The binder covered a largely helical surface of a bacterial winged helix DNA-binding domain-containing protein, where nonpolar side chains lay alongside a few polar and charged ones.

Target sequence: MELDPVIHAPARLQIVSLLAAADEAEFGFVRDTVGVSDSVLSKHGSALEAAGYVAVRKGYVGKRPKTWFKLTGKGRAAFTAYVENLQRIVAPSGLSVVPDERVQPVDDQPVDDQRVDDDGRRLVVRRRPSSVPRQ

Starting minibinder, 63 residues: DEIEELKKILENGDPGSAIEALEYFLEIFENKRKGKLSPEEIKIFIKLFNKLVQKILKLIEEQ

Structure prediction before any mutation:
Amino acid sequence: MELDPVIHAPARLQIVSLLAAADEAEFGFVRDTVGVSDSVLSKHGSALEAAGYVAVRKGYVGKRPKTWFKLTGKGRAAFTAYVENLQRIVAPSGLSVVPDERVQPVDDQPVDDQRVDDDGRRLVVRRRPSSVPRQ
Amino acid sequence: DEIEELKKILENGDPGSAIEALEYFLEIFENKRKGKLSPEEIKIFIKLFNKLVQKILKLIEEQ
């Protein structure tokens, strides 16, 4: 259980959370909302882009060049994981409660005595059973 | 309205309130309400989120 160090940095966390809420945001809006300088935002934006968490789009509004940041699918997944890890750290007794493992390997009991093999696998829940059931 | 609820949760210092607030932020970030936020609301949510994270980090240090 560890916090993603790319996201955990204070300015980068604010940038990522802003982009998670806004989808896409212009450089100046991000700068002013996070409260950093142009150079600091550029540095953190580059780090997030290098990690694959942020995409950068350049264009114009009128004659003025503009830069936009957007959270990638990878970045959004990493940010969601970051928040979930915070919840787990705060509430040791309750937060990991998505107890998908409650679905016990026990029912893997291959009652597959029958030939229903495909259905048992196809109905598998999407929550990544932590292991294959042992026979 | 939702902003006021978050502010009340942040006024609490207990772990249960922090977890509820994080859950609420996850719903926002997962696009349940994403397209409905004005720039002003985004600024407020980011400030509240950062505040919440700082509170969580302090709670961890108290351990």
């Amino acid at each position: 259980m560890e916090l993603d160090p790319v996201i955990h940095a204070p300015a980068r966390l604010q940038i990522v959370s802003l982009l998670a809420a806004a989808d896409e945001a212009e450089f100046g809006f991000v700068r002013d909302t996070v409260g950093v300088s142009d150079s600091v935002l550029s540095k953190h934006g580059s780090a997030l882009e290098a990690a694959g968490y942020v995409a950068v789009r350049k264009g114009y509004v009128g004659k003025r060049p503009k830069t936009w940041f957007k959270l990638t699918g990878k970045g959004r997944a990493a940010f969601t994981a970051y928040v979930e890890n915070l919840q787990r750290i705060v509430a040791p007794s309750g937060l990991s409660v998505v107890p998908d493992e409650r679905v016990q390997p026990v029912d893997d009991q291959p009652v597959d005595d029958q030939r229903v093999d495909d259905d048992g696998r196809r109905l598998v829940v999407r929550r990544r059973p932590s292991s294959v059931p042992r026979q | 309205d939702e902003i006021e609820e978050l502010k009340k949760i942040l006024e609490n210092g207990d772990p249960g309130s922090a977890i509820e607030a994080l859950e609420y932020f996850l719903e926002i970030f997962e696009n349940k309400r994403k397209g409905k936020l004005s720039p002003e609301e985004i600024k407020i949510f980011i400030k509240l989120f950062n505040k919440l994270v700082q509170k969580i980090l302090k709670l961890i240090e108290e351990q």

All structures and binding outcomes described here were computed, and none was measured. The binder initially laid its second and third helices against target residues including Leu13, Ala21, Phe79, Val83, Leu86 and Val90. Every mutation was made in the binder, and each mutant was built from and compared with the current lead, at first the starting design.

With E23Y/I56R, predicted binding was far weaker. Binder Glu23 had hydrogen-bonded to target Gln87, and binder Ile56 had rested on target Leu86 and Val90. The mutant could not be placed reliably, so a lost hydrogen bond and a charge on a nonpolar patch were only possible causes.

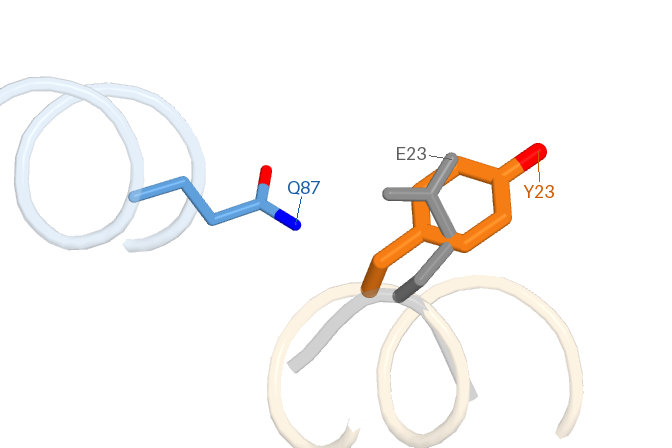
E23Y is overlaid on the earlier pose near target Gln87, with the old side chain gray, the new one orange and the target residue blue. Each close-up shows one of several predicted models, with close polar atoms joined by dashes; the discussion ignores those that don't recur across predictions.

L26D/P39N/I42L left predicted binding about the same. In a shifted pose, binder Asp26 gave up the leucine's contact with target Val83, while binder Asn39 and Leu42 both still met target Phe29. These positions appeared tolerant, but the mutations were not kept.

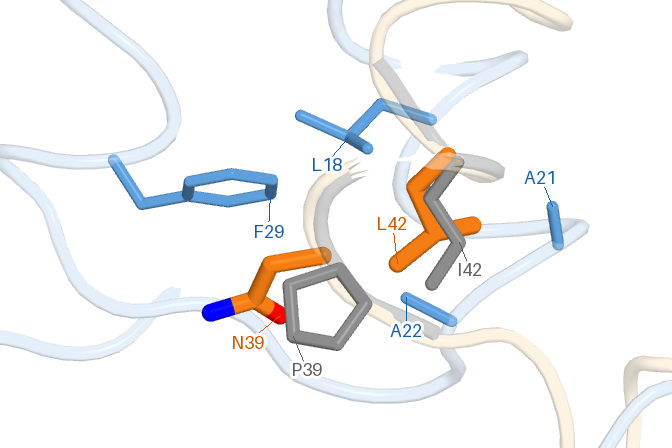
I42L and P39N are shown with target Leu18, Ala21, Ala22 and Phe29.

I19V/F29W/I56M was computed to be unfavorable. Binder Trp29 reached target Ser17, but the backbone hydrogen bond between position 29 and target Arg76 disappeared. Binder Val19 and Met56 retained their predecessors' partners. The binder moved, perhaps to fit the larger ring, although the contacts gave no clear explanation.

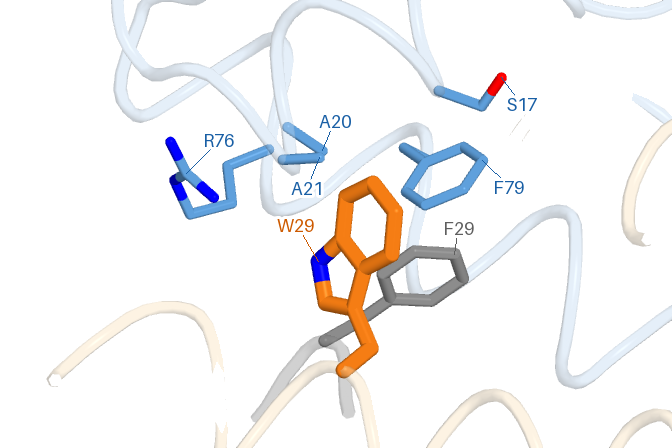
F29W is shown among target Ser17, Ala20, Ala21, Arg76 and Phe79.

The modelled interface deteriorated with L22S/F29W/E30R. Binder Leu22 had lain against target Val83, Leu86 and Gln87, whereas serine reached only Gln87, forming a hydrogen bond. Binder Arg30 removed a like-charge pairing with target Glu84, but the pose shifted and the bond to target Arg76 was again absent. Lost packing may have outweighed any electrostatic relief.

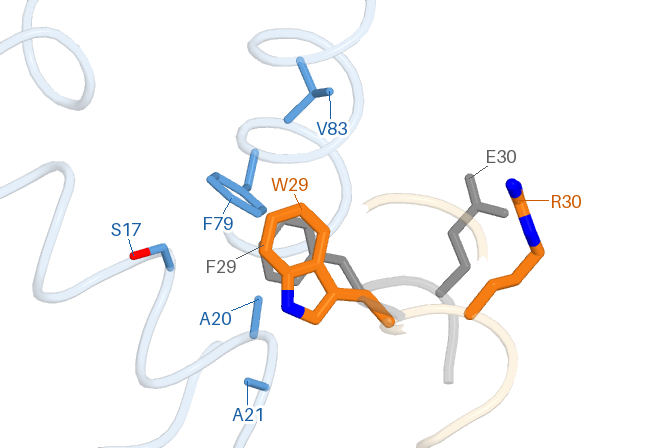
F29W and E30R appear with target Ser17, Ala20, Ala21, Phe79 and Val83.

L22I/V53A/L57K was expected to be a much weaker binder, and no dependable pose emerged. Binder Val53 had contacted target Leu13 and Leu86, and binder Leu57 had contacted target His8. A smaller residue at 53, a positive charge at 57 or altered branching at 22 could each have disturbed the fit.

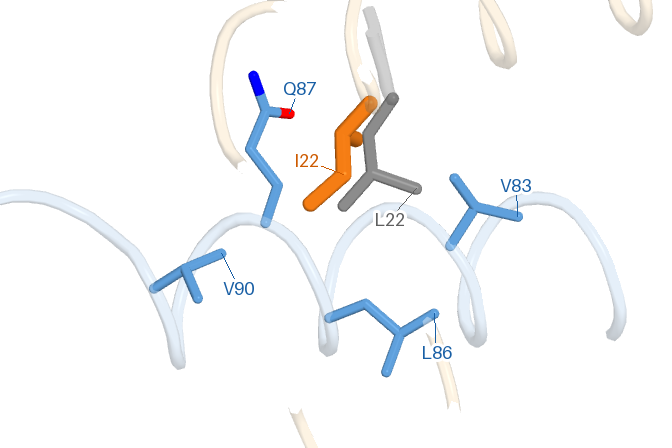
L22I is shown with target Val83, Leu86, Gln87 and Val90.

With P15R/K32R/I46V, the modelled interface improved. Binder Pro15 had only grazed target Val90, whereas arginine lay against it and hydrogen-bonded to its backbone, a plausible source of the gain. Binder Val46 kept target Leu18 and Thr33 and exchanged Ser17 for Gln14, while binder Arg32 made only marginal contact. All three mutations passed into the current lead.

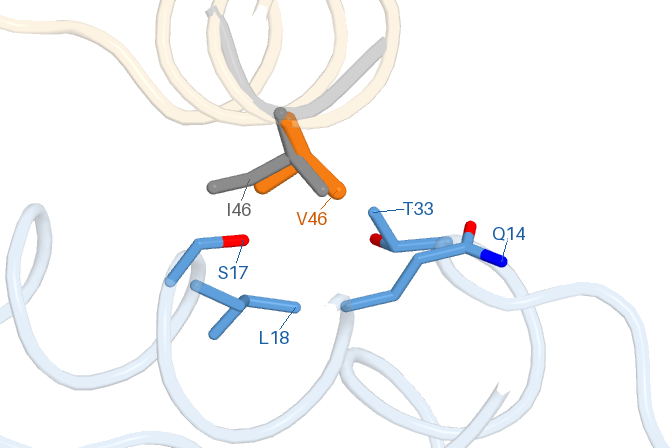
I46V is shown beside target Gln14, Ser17, Leu18 and Thr33.

N50F/L57E was expected to enhance affinity. On the third helix, binder Asn50 had met only target Gln14, but phenylalanine also covered Pro10 and Leu13, probably burying more nonpolar surface. Binder Glu57 stayed against target His8 and added a hydrogen bond that leucine could not make. Another formed between binder Lys47 and target Gln14. This mutant became the current lead.

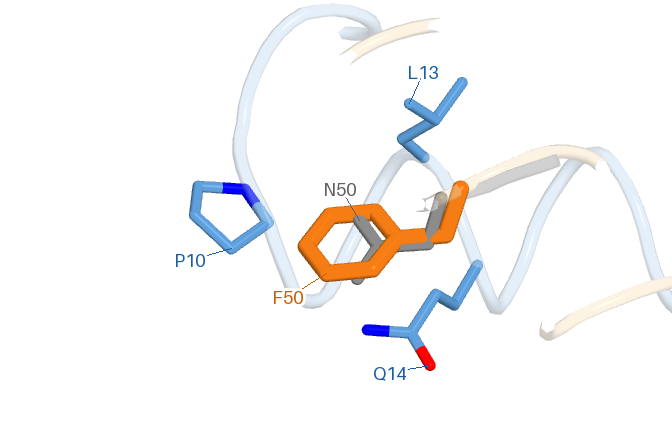
N50F is shown against target Pro10, Leu13 and Gln14.

K8I/P39Q/K43A was computed to be roughly neutral and was set aside. Binder position 8 lay off the interface, and binder Gln39 kept the contact with target Phe29. Binder Ala43 nearly lost touch with target Phe29 and Thr33, a loss possibly offset by a salt bridge from binder Lys34 to target Asp23.

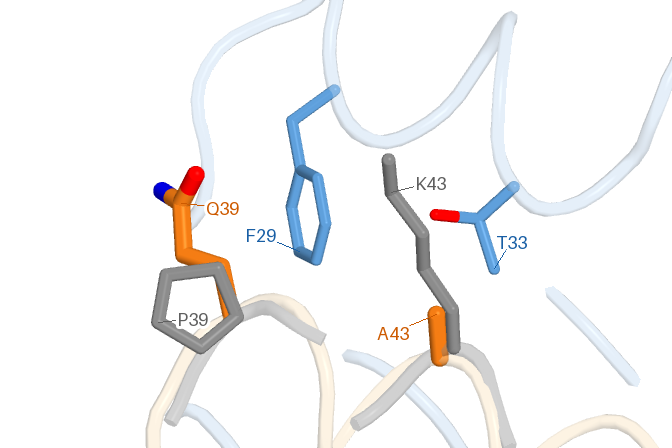
K43A and P39Q appear beside target Phe29 and Thr33.

Predicted binding was weaker for R15H/F29E/F45Y. Binder Phe29 had nestled among target Ser17, Ala20, Phe79 and Val83, whereas glutamate merely brushed Phe79, and its charge probably suited this mostly nonpolar site poorly. Binder His15 also lost the hydrogen bond to target Val90. New contacts, including binder Tyr45 with target Ser17, did not compensate.

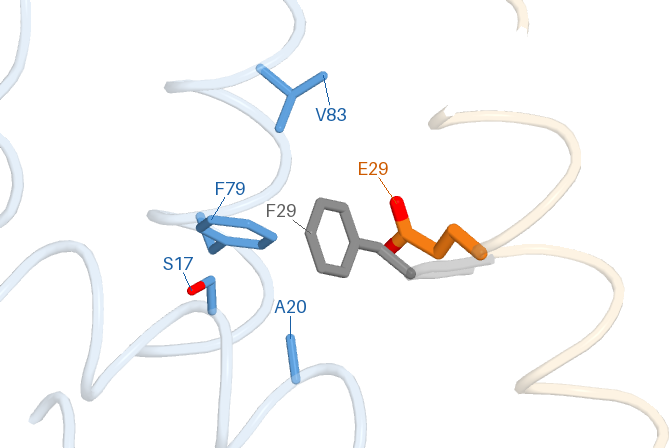
F29E is shown among target Ser17, Ala20, Phe79 and Val83.

L22M/V46I/E57A was expected to reduce affinity. Binder Ala57 lost both packing and hydrogen bonding with target His8. Binder Met22 and Ile46 reached target Val83 and Ser17, respectively, but binder Phe29, Phe45 and Phe49 each lost a partner, suggesting that the surrounding aromatic packing had loosened.

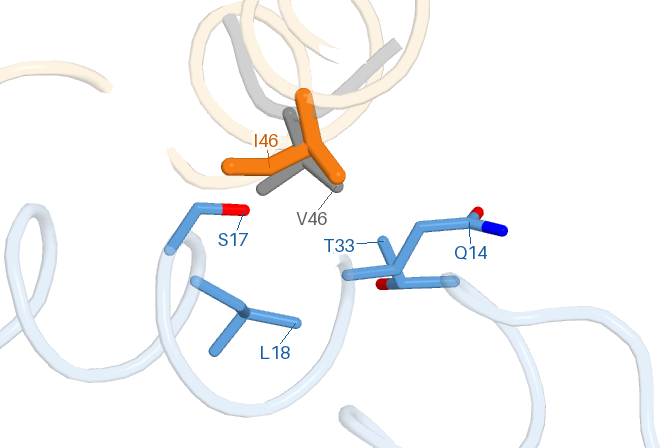
V46I is shown with target Gln14, Ser17, Leu18 and Thr33.

The modelled interface deteriorated sharply with L22K/E30M. Binder Lys22 hydrogen-bonded to target Gln87 but left Leu86 and brought a charged side chain against Val83, which was probably costly. Binder Met30 replaced the like-charge pairing with a contact to target Thr80, yet the binder shifted and lost packing at its Phe29 and Phe45.

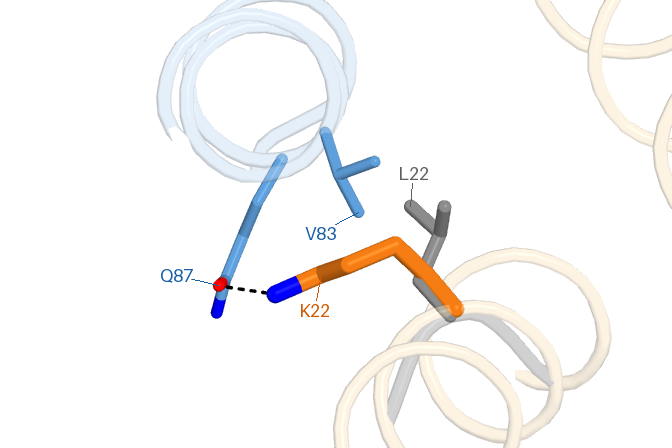
L22K is shown next to target Val83 and Gln87.

L26P/F45M/V46A was expected to be a weaker binder. Binder Pro26 and Met45 no longer reached target Val83 and Ala21, respectively, and binder Ala46 retained only target Leu18. Packing thinned at all three sites, and proline may also have distorted the second helix.

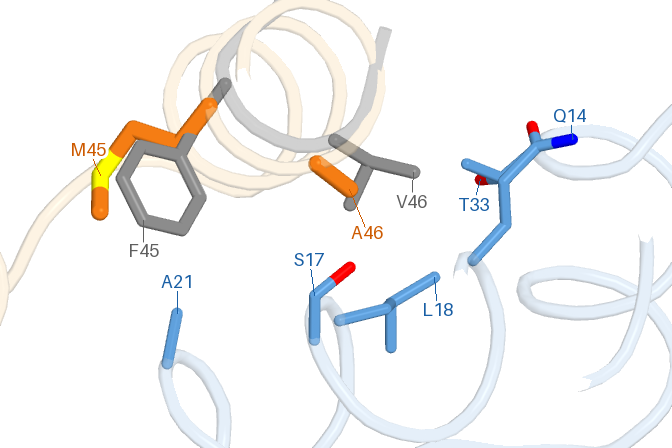
V46A and F45M appear with target Gln14, Ser17, Leu18, Ala21 and Thr33.

For D1S/G35Y/L59W, predicted binding was far stronger. Binder Leu59 had made no lasting contact, but the larger tryptophan reached Leu95 in a target loop, plausibly extending the nonpolar interface. The pose shifted, bringing binder Phe29 onto target Ala21 and binder Arg32 onto target Ala21 and Asp23. Binder Ser1 and Tyr35 had no stable partners on the target, though indirect effects remained possible. All three mutations joined the current lead.

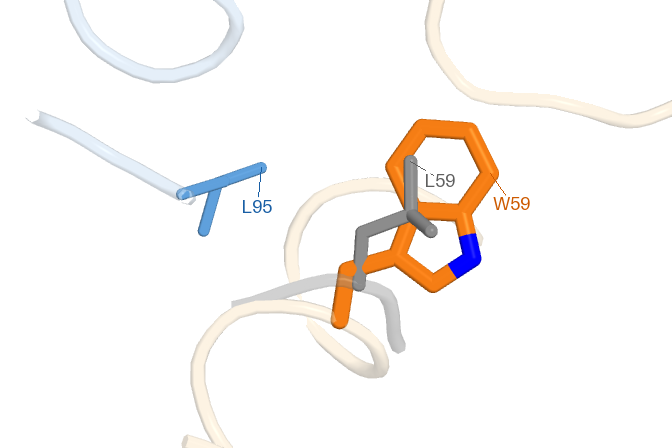
L59W is shown with target Leu95.

I19K/L26M/E41D made little difference to predicted binding. Binder Lys19 largely withdrew from target Val90, while binder Met26 kept target Val83 and added Thr80. In the shifted pose, these changes may have cancelled out. Binder position 41 stayed off the interface.

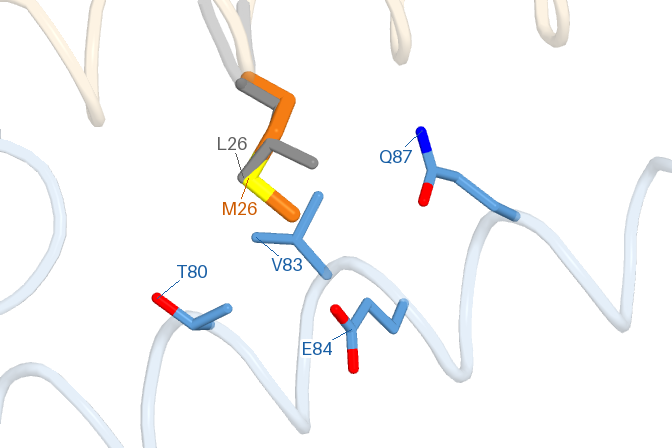
L26M is shown near target Thr80, Val83, Glu84 and Gln87.

F29T/F45V/W59F was computed to be unfavorable. Binder Thr29 regained the backbone hydrogen bond with target Arg76 but lost Ser17 and Val83. Binder Val45 lost target Ala21, and binder Phe59 fell short of target Leu95. Each side chain had shrunk, so reduced reach was a likely cause, though no single mutation could be blamed.

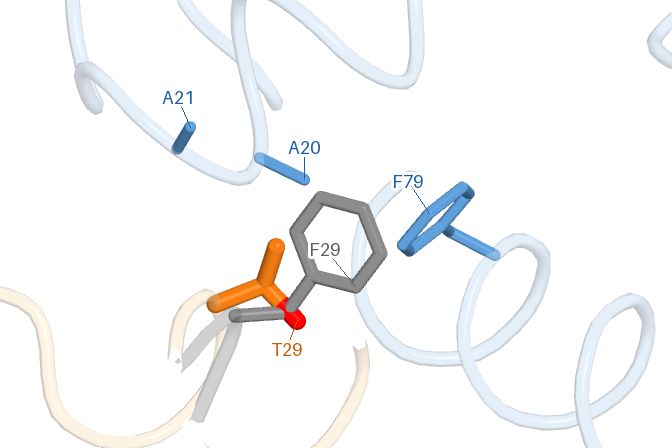
F29T is shown beside target Ala20, Ala21 and Phe79.

With I19K/L26M, expected affinity was essentially unchanged, and the current lead stood. Binder Lys19 again only skimmed target Val90, and binder Met26 again added target Thr80. The match with the earlier mutant containing this pair suggested that E41D had contributed little.

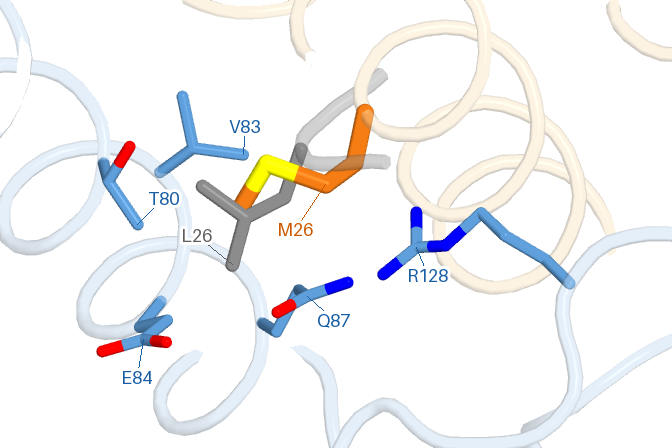
L26M appears with target Thr80, Val83, Glu84, Gln87 and Arg128.

The best design overall carried D1S/P15R/K32R/G35Y/I46V/N50F/L57E/L59W. Its interface was modelled with confidence, and its predicted binding was far stronger than that of the starting design.

Final sequence: SEIEELKKILENGDRGSAIEALEYFLEIFENRRKYKLSPEEIKIFVKLFFKLVQKIEKWIEEQ

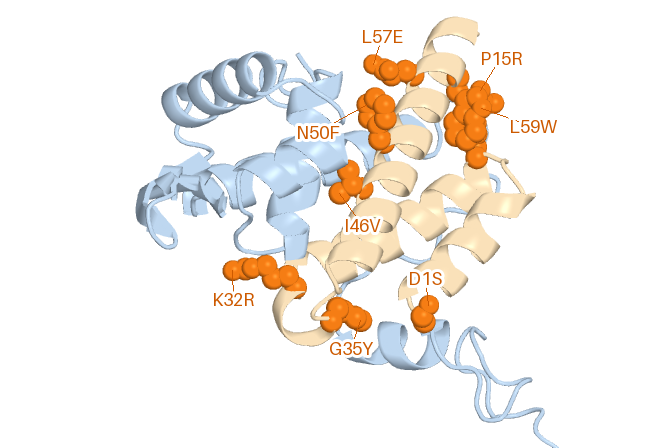
The final complex is shown with the target pale blue, the binder pale orange and the side chains that differ from the start as orange spheres.

Although mutations were always tested in groups, the predictions favored a consistent nonpolar core. Binder Leu22 lay on target Leu86, Gln87 and Val90, with binder Ile56 sharing that patch. Binder Phe29, Phe45 and Phe49 covered the surface around target Ser17, Ala21 and Phe79, and a compact Val46 met target Leu18 and Thr33. Favored designs extended this core with aromatic rings, placing binder Phe50 over target Pro10 and Leu13 and binder Trp59 on target Leu95. They also carried polar partners at the edges: binder Glu57 for target His8, and binder Arg32 and Arg33 for target Asp23. Binder Arg15 ended against target Leu95, without its earlier hydrogen bond.

Binder positions 19, 26, 39, 42 and 43 accepted some substitutions with little predicted effect. The predictions disfavored mutants that replaced binder Leu22, Phe29, Phe45 or Ile56, especially those with a positive charge at 22 or 56. They also disfavored those that put proline in the middle of the second helix or shortened several packing side chains at once.